# Reading the interface between a minibinder and a Veillonella DUF1934 protein

A tyrosine stands out on one strand of the target, its ring meeting both a loop and a helix of the starting binder. The target is a DUF1934 domain-containing protein from Veillonella, and the design is an 82-residue minibinder.

Target sequence: MEQIKRKDETLYIGSDWSRVYEIKGMDLKDATAICKFRDTNDTLLIEAECTIQDNRIYLTVKSALSLKIPRGVKQGKYDIFLIGNTYTYKIMMGSITFIPDVSMH

Starting binder: NPAGEAKESRLPGGLPLVVLPPITPADPIRQMLATLRASPGKLSKKERERFARNFRENAKELPPAEARRFLAEAEEALRRAQ

The two are predicted to dock like this:
């Protein structure tokens, strides 16, 4: 069985969160990426802004968007889909820890 | 799984970079089905339609009885993801 890659993440609420995924040896023309953050009950919290340039996928959660995460939510899940014309793959998944901004009591 | 593990590093300025090997599964249909089954929650209508199209396109590579079995599994998984 092929395994989906796993990587745990941390997001600091009130700060920008950005990641770059580089995919070797694959044509990403006309592909899109989707990155959703959910709580432990699978309720959607936010979606990262995803753009693709060449063979790199850029994920961004701007600080203002991260503030929409309820302050009581400290743990969640995320995944990254790469969707092309003939394929749909989950390229990464994992848990995510949400660290609140202390200055925003 | 075709090649080595993901490499983690940083671009100039500290931006985290993850380098993944080529995504060339030995069994594309099983990988796509596993992807759908591993989803943590509901998918949008747009996402379900793209999954369904990609399942049908890849099922063309299979003998008819096997294709019908995989498409039935995909339809069930998509219904659960509504």
């Amino acid at each position: 069985m092929e395994q989906i890659k796993r990587k745990d993440e941390t997001l600091y609420i009130g700060s920008d969160w950005s990641r770059v995924y580089e995919i070797k040896g694959m044509d990403l023309k006309d592909a899109t990426a989707i990155c959703k953050f959910r709580d432990t009950n699978d309720t959607l919290l936010i979606e990262a802004e995803c753009t693709i340039q060449d063979n790199r996928i850029y994920l961004t959660v701007k600080s203002a968007l991260s503030l929409k995460i309820p302050r009581g939510v400290k743990q969640g899940k995320y995944d990254i889909f790469l969707i092309g014309n003939t394929y749909t793959y989950k390229i990464m998944m994992g848990s995510i820890t949400f660290i609140p901004d202390v200055s925003m009591h | 799984n075709p090649a080595g593990e993901a490499k983690e590093s940083r671009l100039p300025g500290g931006l985290p970079l993850v380098v993944l090997p080529p995504i060339t599964p030995a069994d594309p249909i099983r990988q796509m089905l596993a992807t759908l089954r591993a989803s943590p929650g509901k998918l949008s209508k747009k996402e379900r339609e793209r999954f369904a199209r990609n399942f049908r396109e890849n099922a063309k590579e299979l003998p008819p009885a096997e294709a019908r079995r995989f498409l039935a599994e995909a339809e069930e998984a998509l219904r659960r993801a509504q």

That tyrosine is target Y89. Nearby, the binder's second strand pairs with target V20 through K24, while its second helix reaches target T86 through T88. Every structure and binding outcome here comes from prediction, and none from measurement. Each round makes swaps in the working design, the best binder so far.

## The paired strand and the helices

What is the net effect on binding when the starting design is altered to give the L20I variant? No net effect is predicted, so L20 stays. Isoleucine preserves the backbone hydrogen bonds to target E22 and K24 but loses touch with K5 and I91. Strand pairing may matter more here than exact side-chain shape.

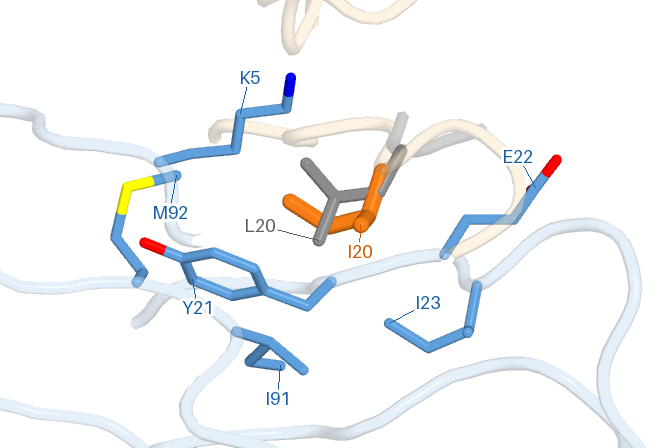
L20I, with the old side chain gray, the new one orange, and target residues including K5, Y21, I23 and I91 blue. Each close-up shows one of several predicted models, with close polar atoms joined by dashes; some don't hold up in repeat predictions, and the text doesn't count them.

Say we engineer T35S and N54M into the binder: gain, loss, or no real change? A predicted loss, and neither is kept. T35, in the first helix, rests against target F81, Y89 and K90, while N54, in the second, hydrogen-bonds to target Y87 and T88. The variant cannot be placed reliably on the target, and neither swap can be blamed alone.

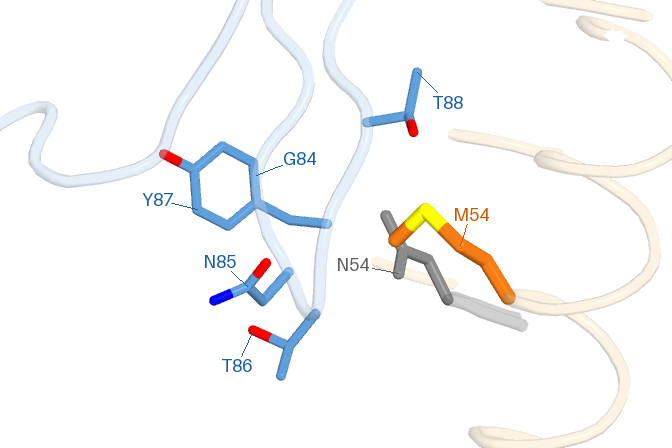
N54M beside target G84 through T88.

True or false: would V19T cost the binder some of its binding? False; it gains predicted binding, and T19 joins the working design. On the second strand, valine leans on target K24, whereas threonine hydrogen-bonds to target E22. Its hydroxyl plausibly suits these charged neighbors while its branched shape still favors a strand. The binder also shifts, and its I23 takes over the backbone bond to target K24 from its L20.

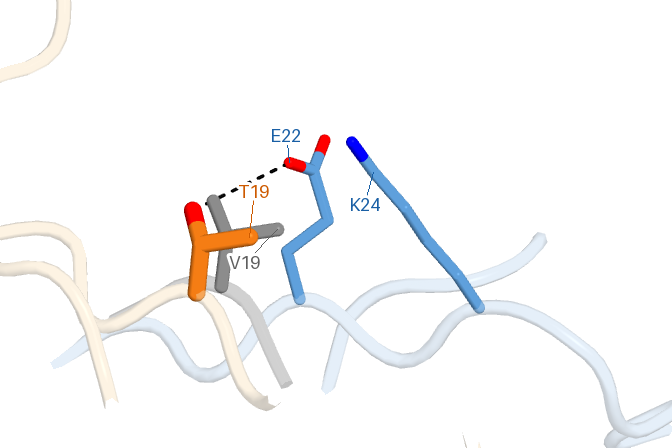
V19T with target E22 and K24.

I'm curious: does P28D leave the target bound more firmly? No, far less firmly in the prediction, and it is dropped. Proline in the first helix nestles against target M26, Y87 and Y89, while aspartate finds no lasting contact and the binder moves. A charge is probably unwelcome beside this largely nonpolar patch.

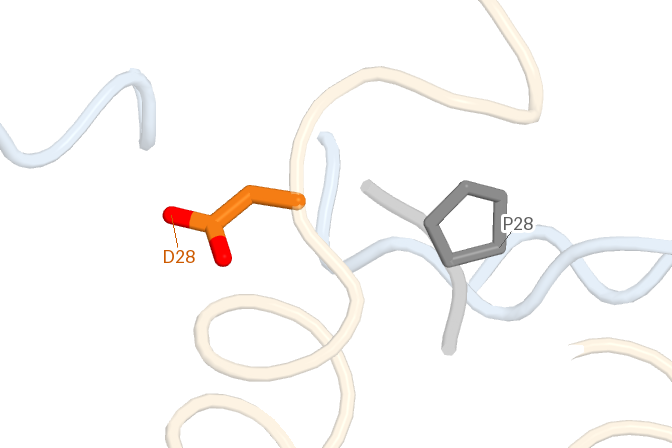
P28D, with the old binder overlaid on the new pose.

What is the verdict on D27Q: a help, a hindrance, or neither? Neither, as modelled, so D27 remains. This first-helix aspartate sits near the like charge of target E2. Glutamine removes that pairing, touches E2 and still meets target Y89, which suggests that the repulsion costs little.

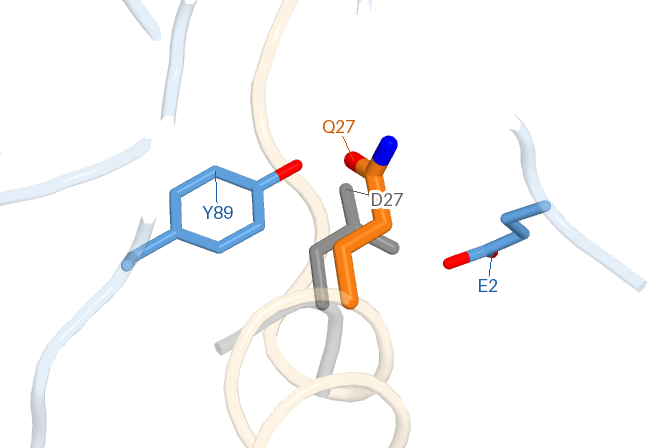
D27Q with target E2 and Y89.

What is the net effect of altering the working design with F51Y? No net effect on computed binding, and F51 stays. In the current pose, neither ring at this second-helix position holds a steady contact with the target, so the added hydroxyl has no evident partner there.

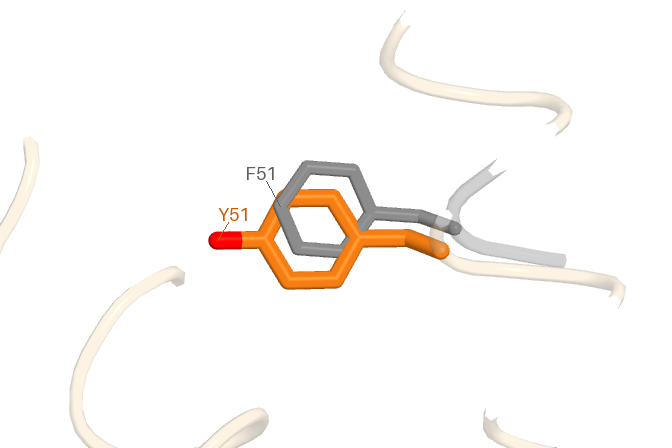
F51Y, with the old binder superimposed on the new pose.

## Around the target's tyrosines and along the strands

Say we put I23L into the binder: gain, loss, or no real change? A large predicted loss, so isoleucine stays. In the loop after the second strand, both side chains meet target I23, M26 and Y89, and leucine adds I91. However, the backbone bond to target K24 passes to binder L20, and binder D27 and P28 part from target Y89 and Y87, respectively. The different branching may seat the binder less well.

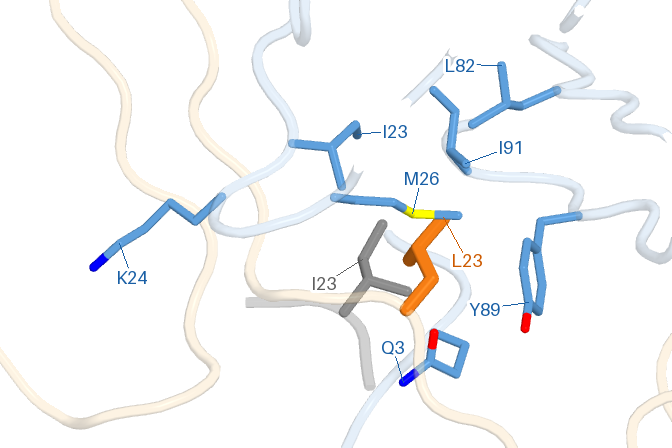
Binder swap I23L among target I23, K24, M26, Y89 and I91.

True or false: would P28A together with N54Q cost some binding? False; predicted binding improves, and both are carried forward. Alanine only grazes target Y87 and Y89, where proline lies against them and M26. N54 by now just touches target T86, but the longer glutamine also hydrogen-bonds to T88 and the backbone of G84 and Y87. Its reach plausibly helps, though this round cannot divide the credit.

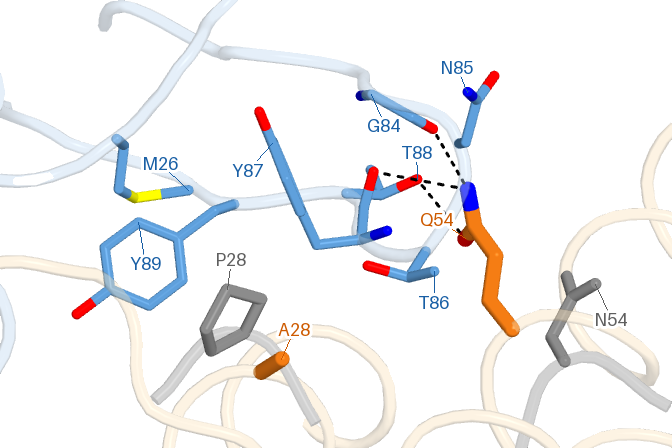
P28A and N54Q with target M26 and G84 through Y89.

Do E5I and P21I together leave the target bound more firmly? No, less firmly by prediction, and both are discarded. These loop residues are marginal: binder E5 brushes target K5, and binder P21 brushes target I23 and K24. Afterward only the light K24 touch remains, the binder shifts, and its E8 loses a salt bridge to target K7. Either swap could be responsible.

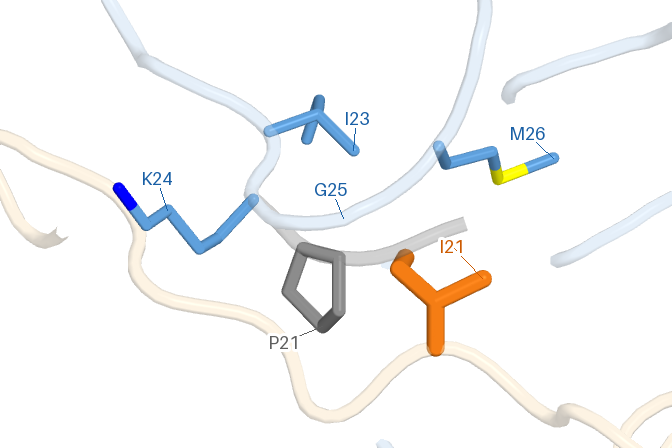
P21I near target I23 through M26, with the old binder overlaid on the new pose.

Is A28P a help, a hindrance, or neither? A predicted hindrance, so A28 stays. Proline regains fuller contact with target M26, Y87 and Y89, but binder I23 loses target Y87 and the backbone bonding to target K24 rearranges. Because Q54 is unchanged, this comparison shows that alanine itself is favored here, despite touching less.

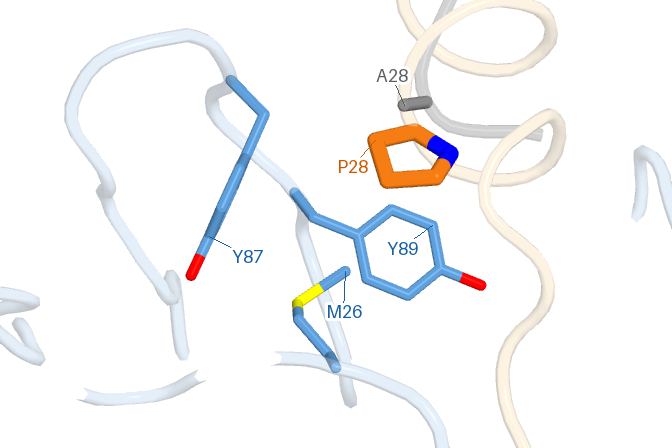
A28P against target M26, Y87 and Y89.

What is the net effect on binding of Q54W? A large net loss is predicted, and glutamine is retained. Q54 hydrogen-bonds to target G84, Y87 and T88, whereas the tryptophan variant has no dependable placement. A bulky ring probably cannot reproduce what a flexible amide does along this loop.

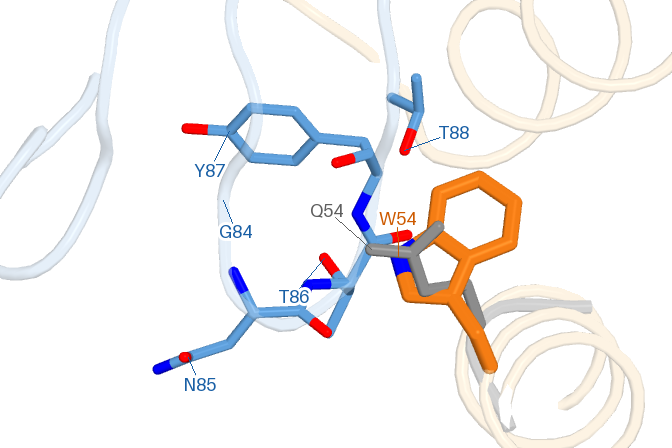
Q54W laid onto the earlier design's pose, beside target G84 through T88.

Say we engineer in L15A: gain, loss, or no real change? A computed loss, so L15 remains. Leucine on the second strand covers target S18 and V20, while alanine scarcely reaches S18. Losing the nonpolar cover over V20 is the likely cost.

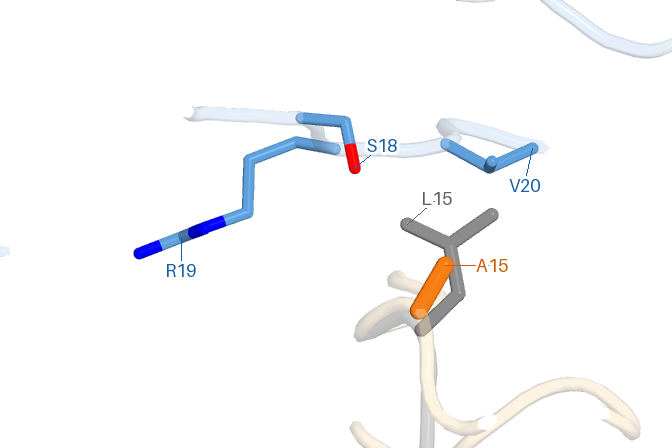
L15A with target S18, R19 and V20.

True or false: would A28L cost the binder some binding? True, predicted binding falls, and alanine stays. Leucine presses more fully on target M26, Y87 and Y89, yet binder T19, L20 and P22 lose interactions with target K24. As with proline, extra bulk here seems to disturb the neighboring strand pairing.

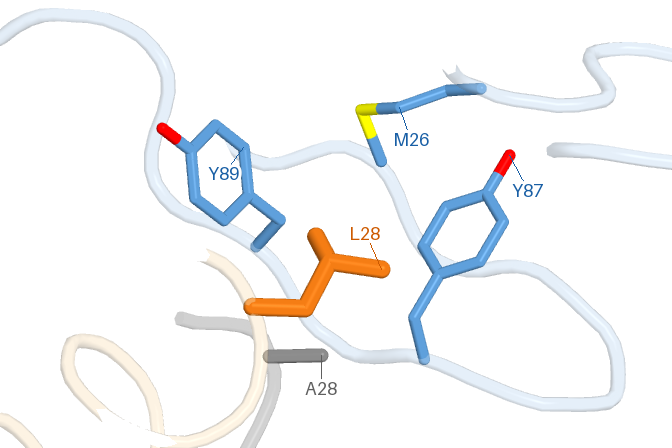
A28L beside target M26, Y87 and Y89.

I wonder, does L11P leave the target bound more firmly? No, less firmly in the model, and it is set aside. Leucine on the first strand touches target V20. Proline gives that up, and binder E8 loses its salt bridge to target K7. Lacking a backbone NH, proline may also distort the strand.

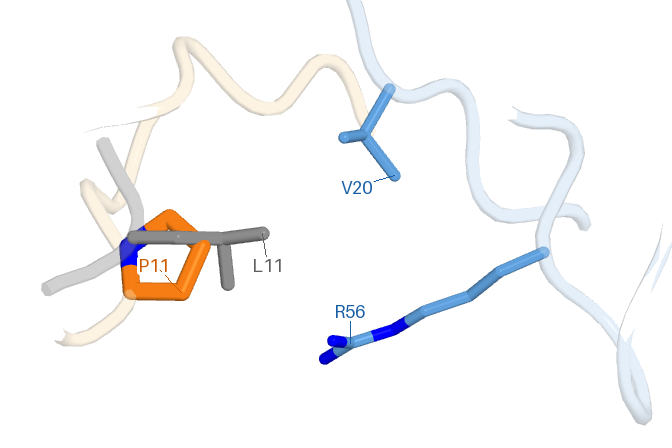
L11P with target V20 and R56.

## The helix faces and the interface rim

Could you give a verdict on Q31N: help, hindrance, or neither? A large help to predicted binding, and N31 enters the working design. Glutamine in the first helix lies against target I4 and Y89. Asparagine keeps Y89, meets target K90 and hydrogen-bonds to its backbone, while binder A34 and T35 gain contact with target I4 and F81, respectively. The shorter amide seems to fit the strand edge and let the helix settle.

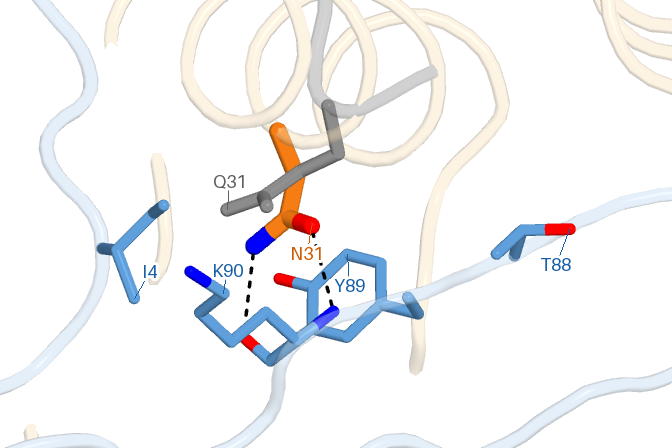
Q31N with target I4, T88, Y89 and K90.

What is the net effect when the working design takes Q54E? No net effect on binding is expected, so Q54 stays. Glutamate loses the backbone hydrogen bonds to target G84 and Y87, but still bonds to T88 and lies against T86 and Y87. A polar side chain of this shape that holds T88 appears sufficient.

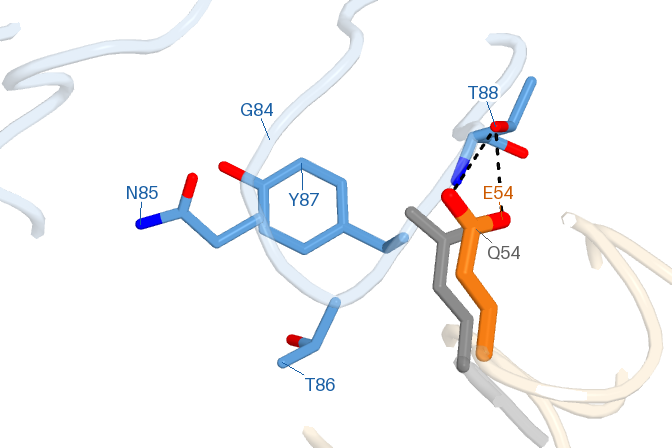
Q54E alongside target G84 through T88.

Say we introduce D27S and A34G: gain, loss, or no real change? No real change is predicted, and neither first-helix swap is kept. Serine skims target Y89 much as aspartate does. Glycine trades alanine's contact with target I4 for faint touches on E2 and I4. Neither side chain looks essential, although their effects could offset each other.

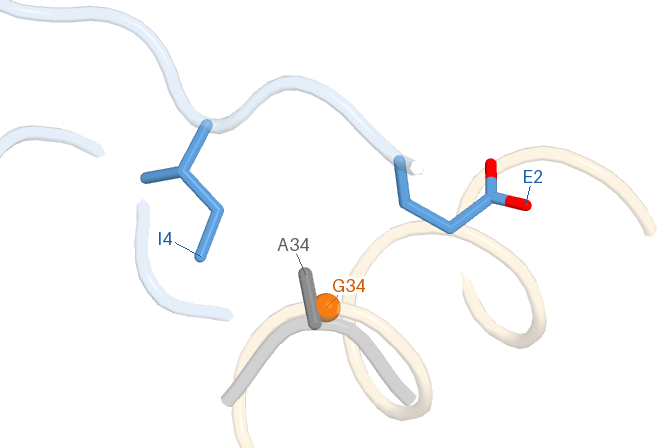
A34G with target E2 and I4.

True or false: would A3S cost some binding? False; modelled binding is retained, and the working design is unchanged. Neither residue in this loop engages the target consistently. Elsewhere, binder R53 loses its hydrogen bond to the backbone of target N85 without apparent cost.

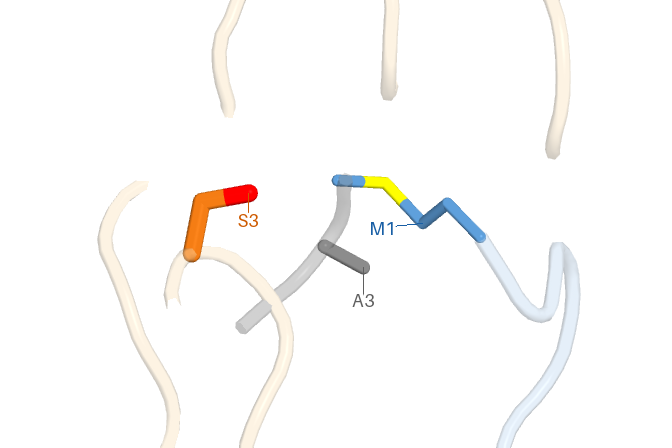
A3S near target M1, with the old binder overlaid on the new pose.

Does E57T leave the target bound more firmly than the working design does? No, about as firmly by prediction, so E57 remains. Both side chains reach target T86 from the second helix, suggesting that this contact needs no charge. The bond from binder R53 to target N85 again disappears.

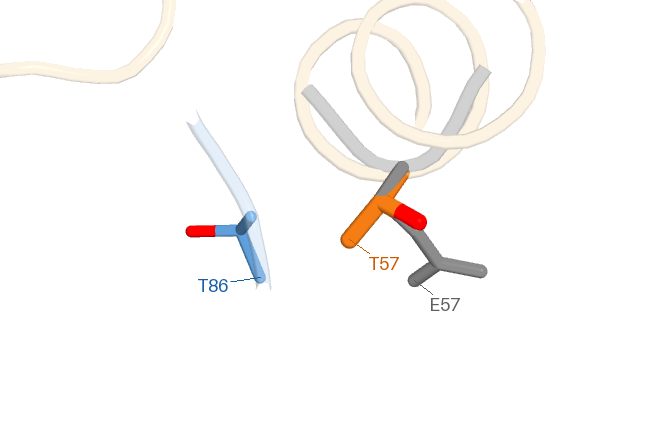
E57T beside target T86.

## The whole interface

The best design overall carries V19T, P28A, Q31N and N54Q. It is predicted to bind far better than the starting design, with a confidently modelled interface.

Final binder: NPAGEAKESRLPGGLPLVTLPPITPADAIRNMLATLRASPGKLSKKERERFARQFRENAKELPPAEARRFLAEAEEALRRAQ

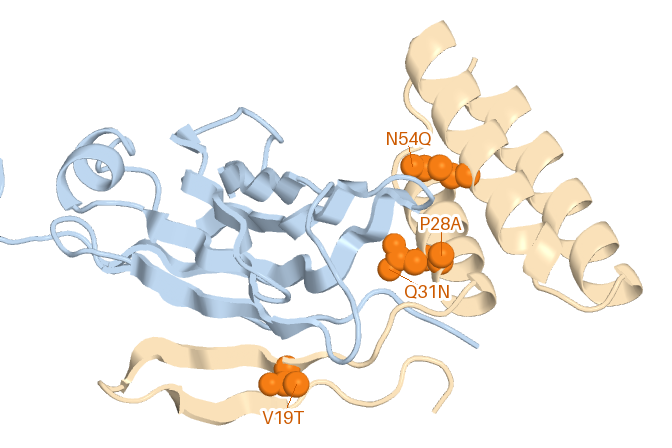
The final complex, with the target pale blue, the binder pale orange, and side chains that differ from the start as orange spheres.

What does this target want from a binder? The predictions favor a strand paired with target V20 through K24, with binder L11 and L15 covering target V20. Threonine is preferred to valine at binder position 19, facing target E22 and K24, while position 20 accepts leucine or isoleucine. Beside target M26, Y87 and Y89, they favor isoleucine at binder position 23 and a small, uncharged alanine at 28.

On the helices, they favor polar side chains that reach the target's backbone: asparagine at 31 for target K90, and glutamine or glutamate at 54 for target T88. Binder positions 3, 27, 34, 51 and 57 tolerate the swaps tried. The predictions argue against proline at 11, trimming 15 to alanine, leucine at 23, negative charge or added bulk at 28, and a large aromatic ring at 54.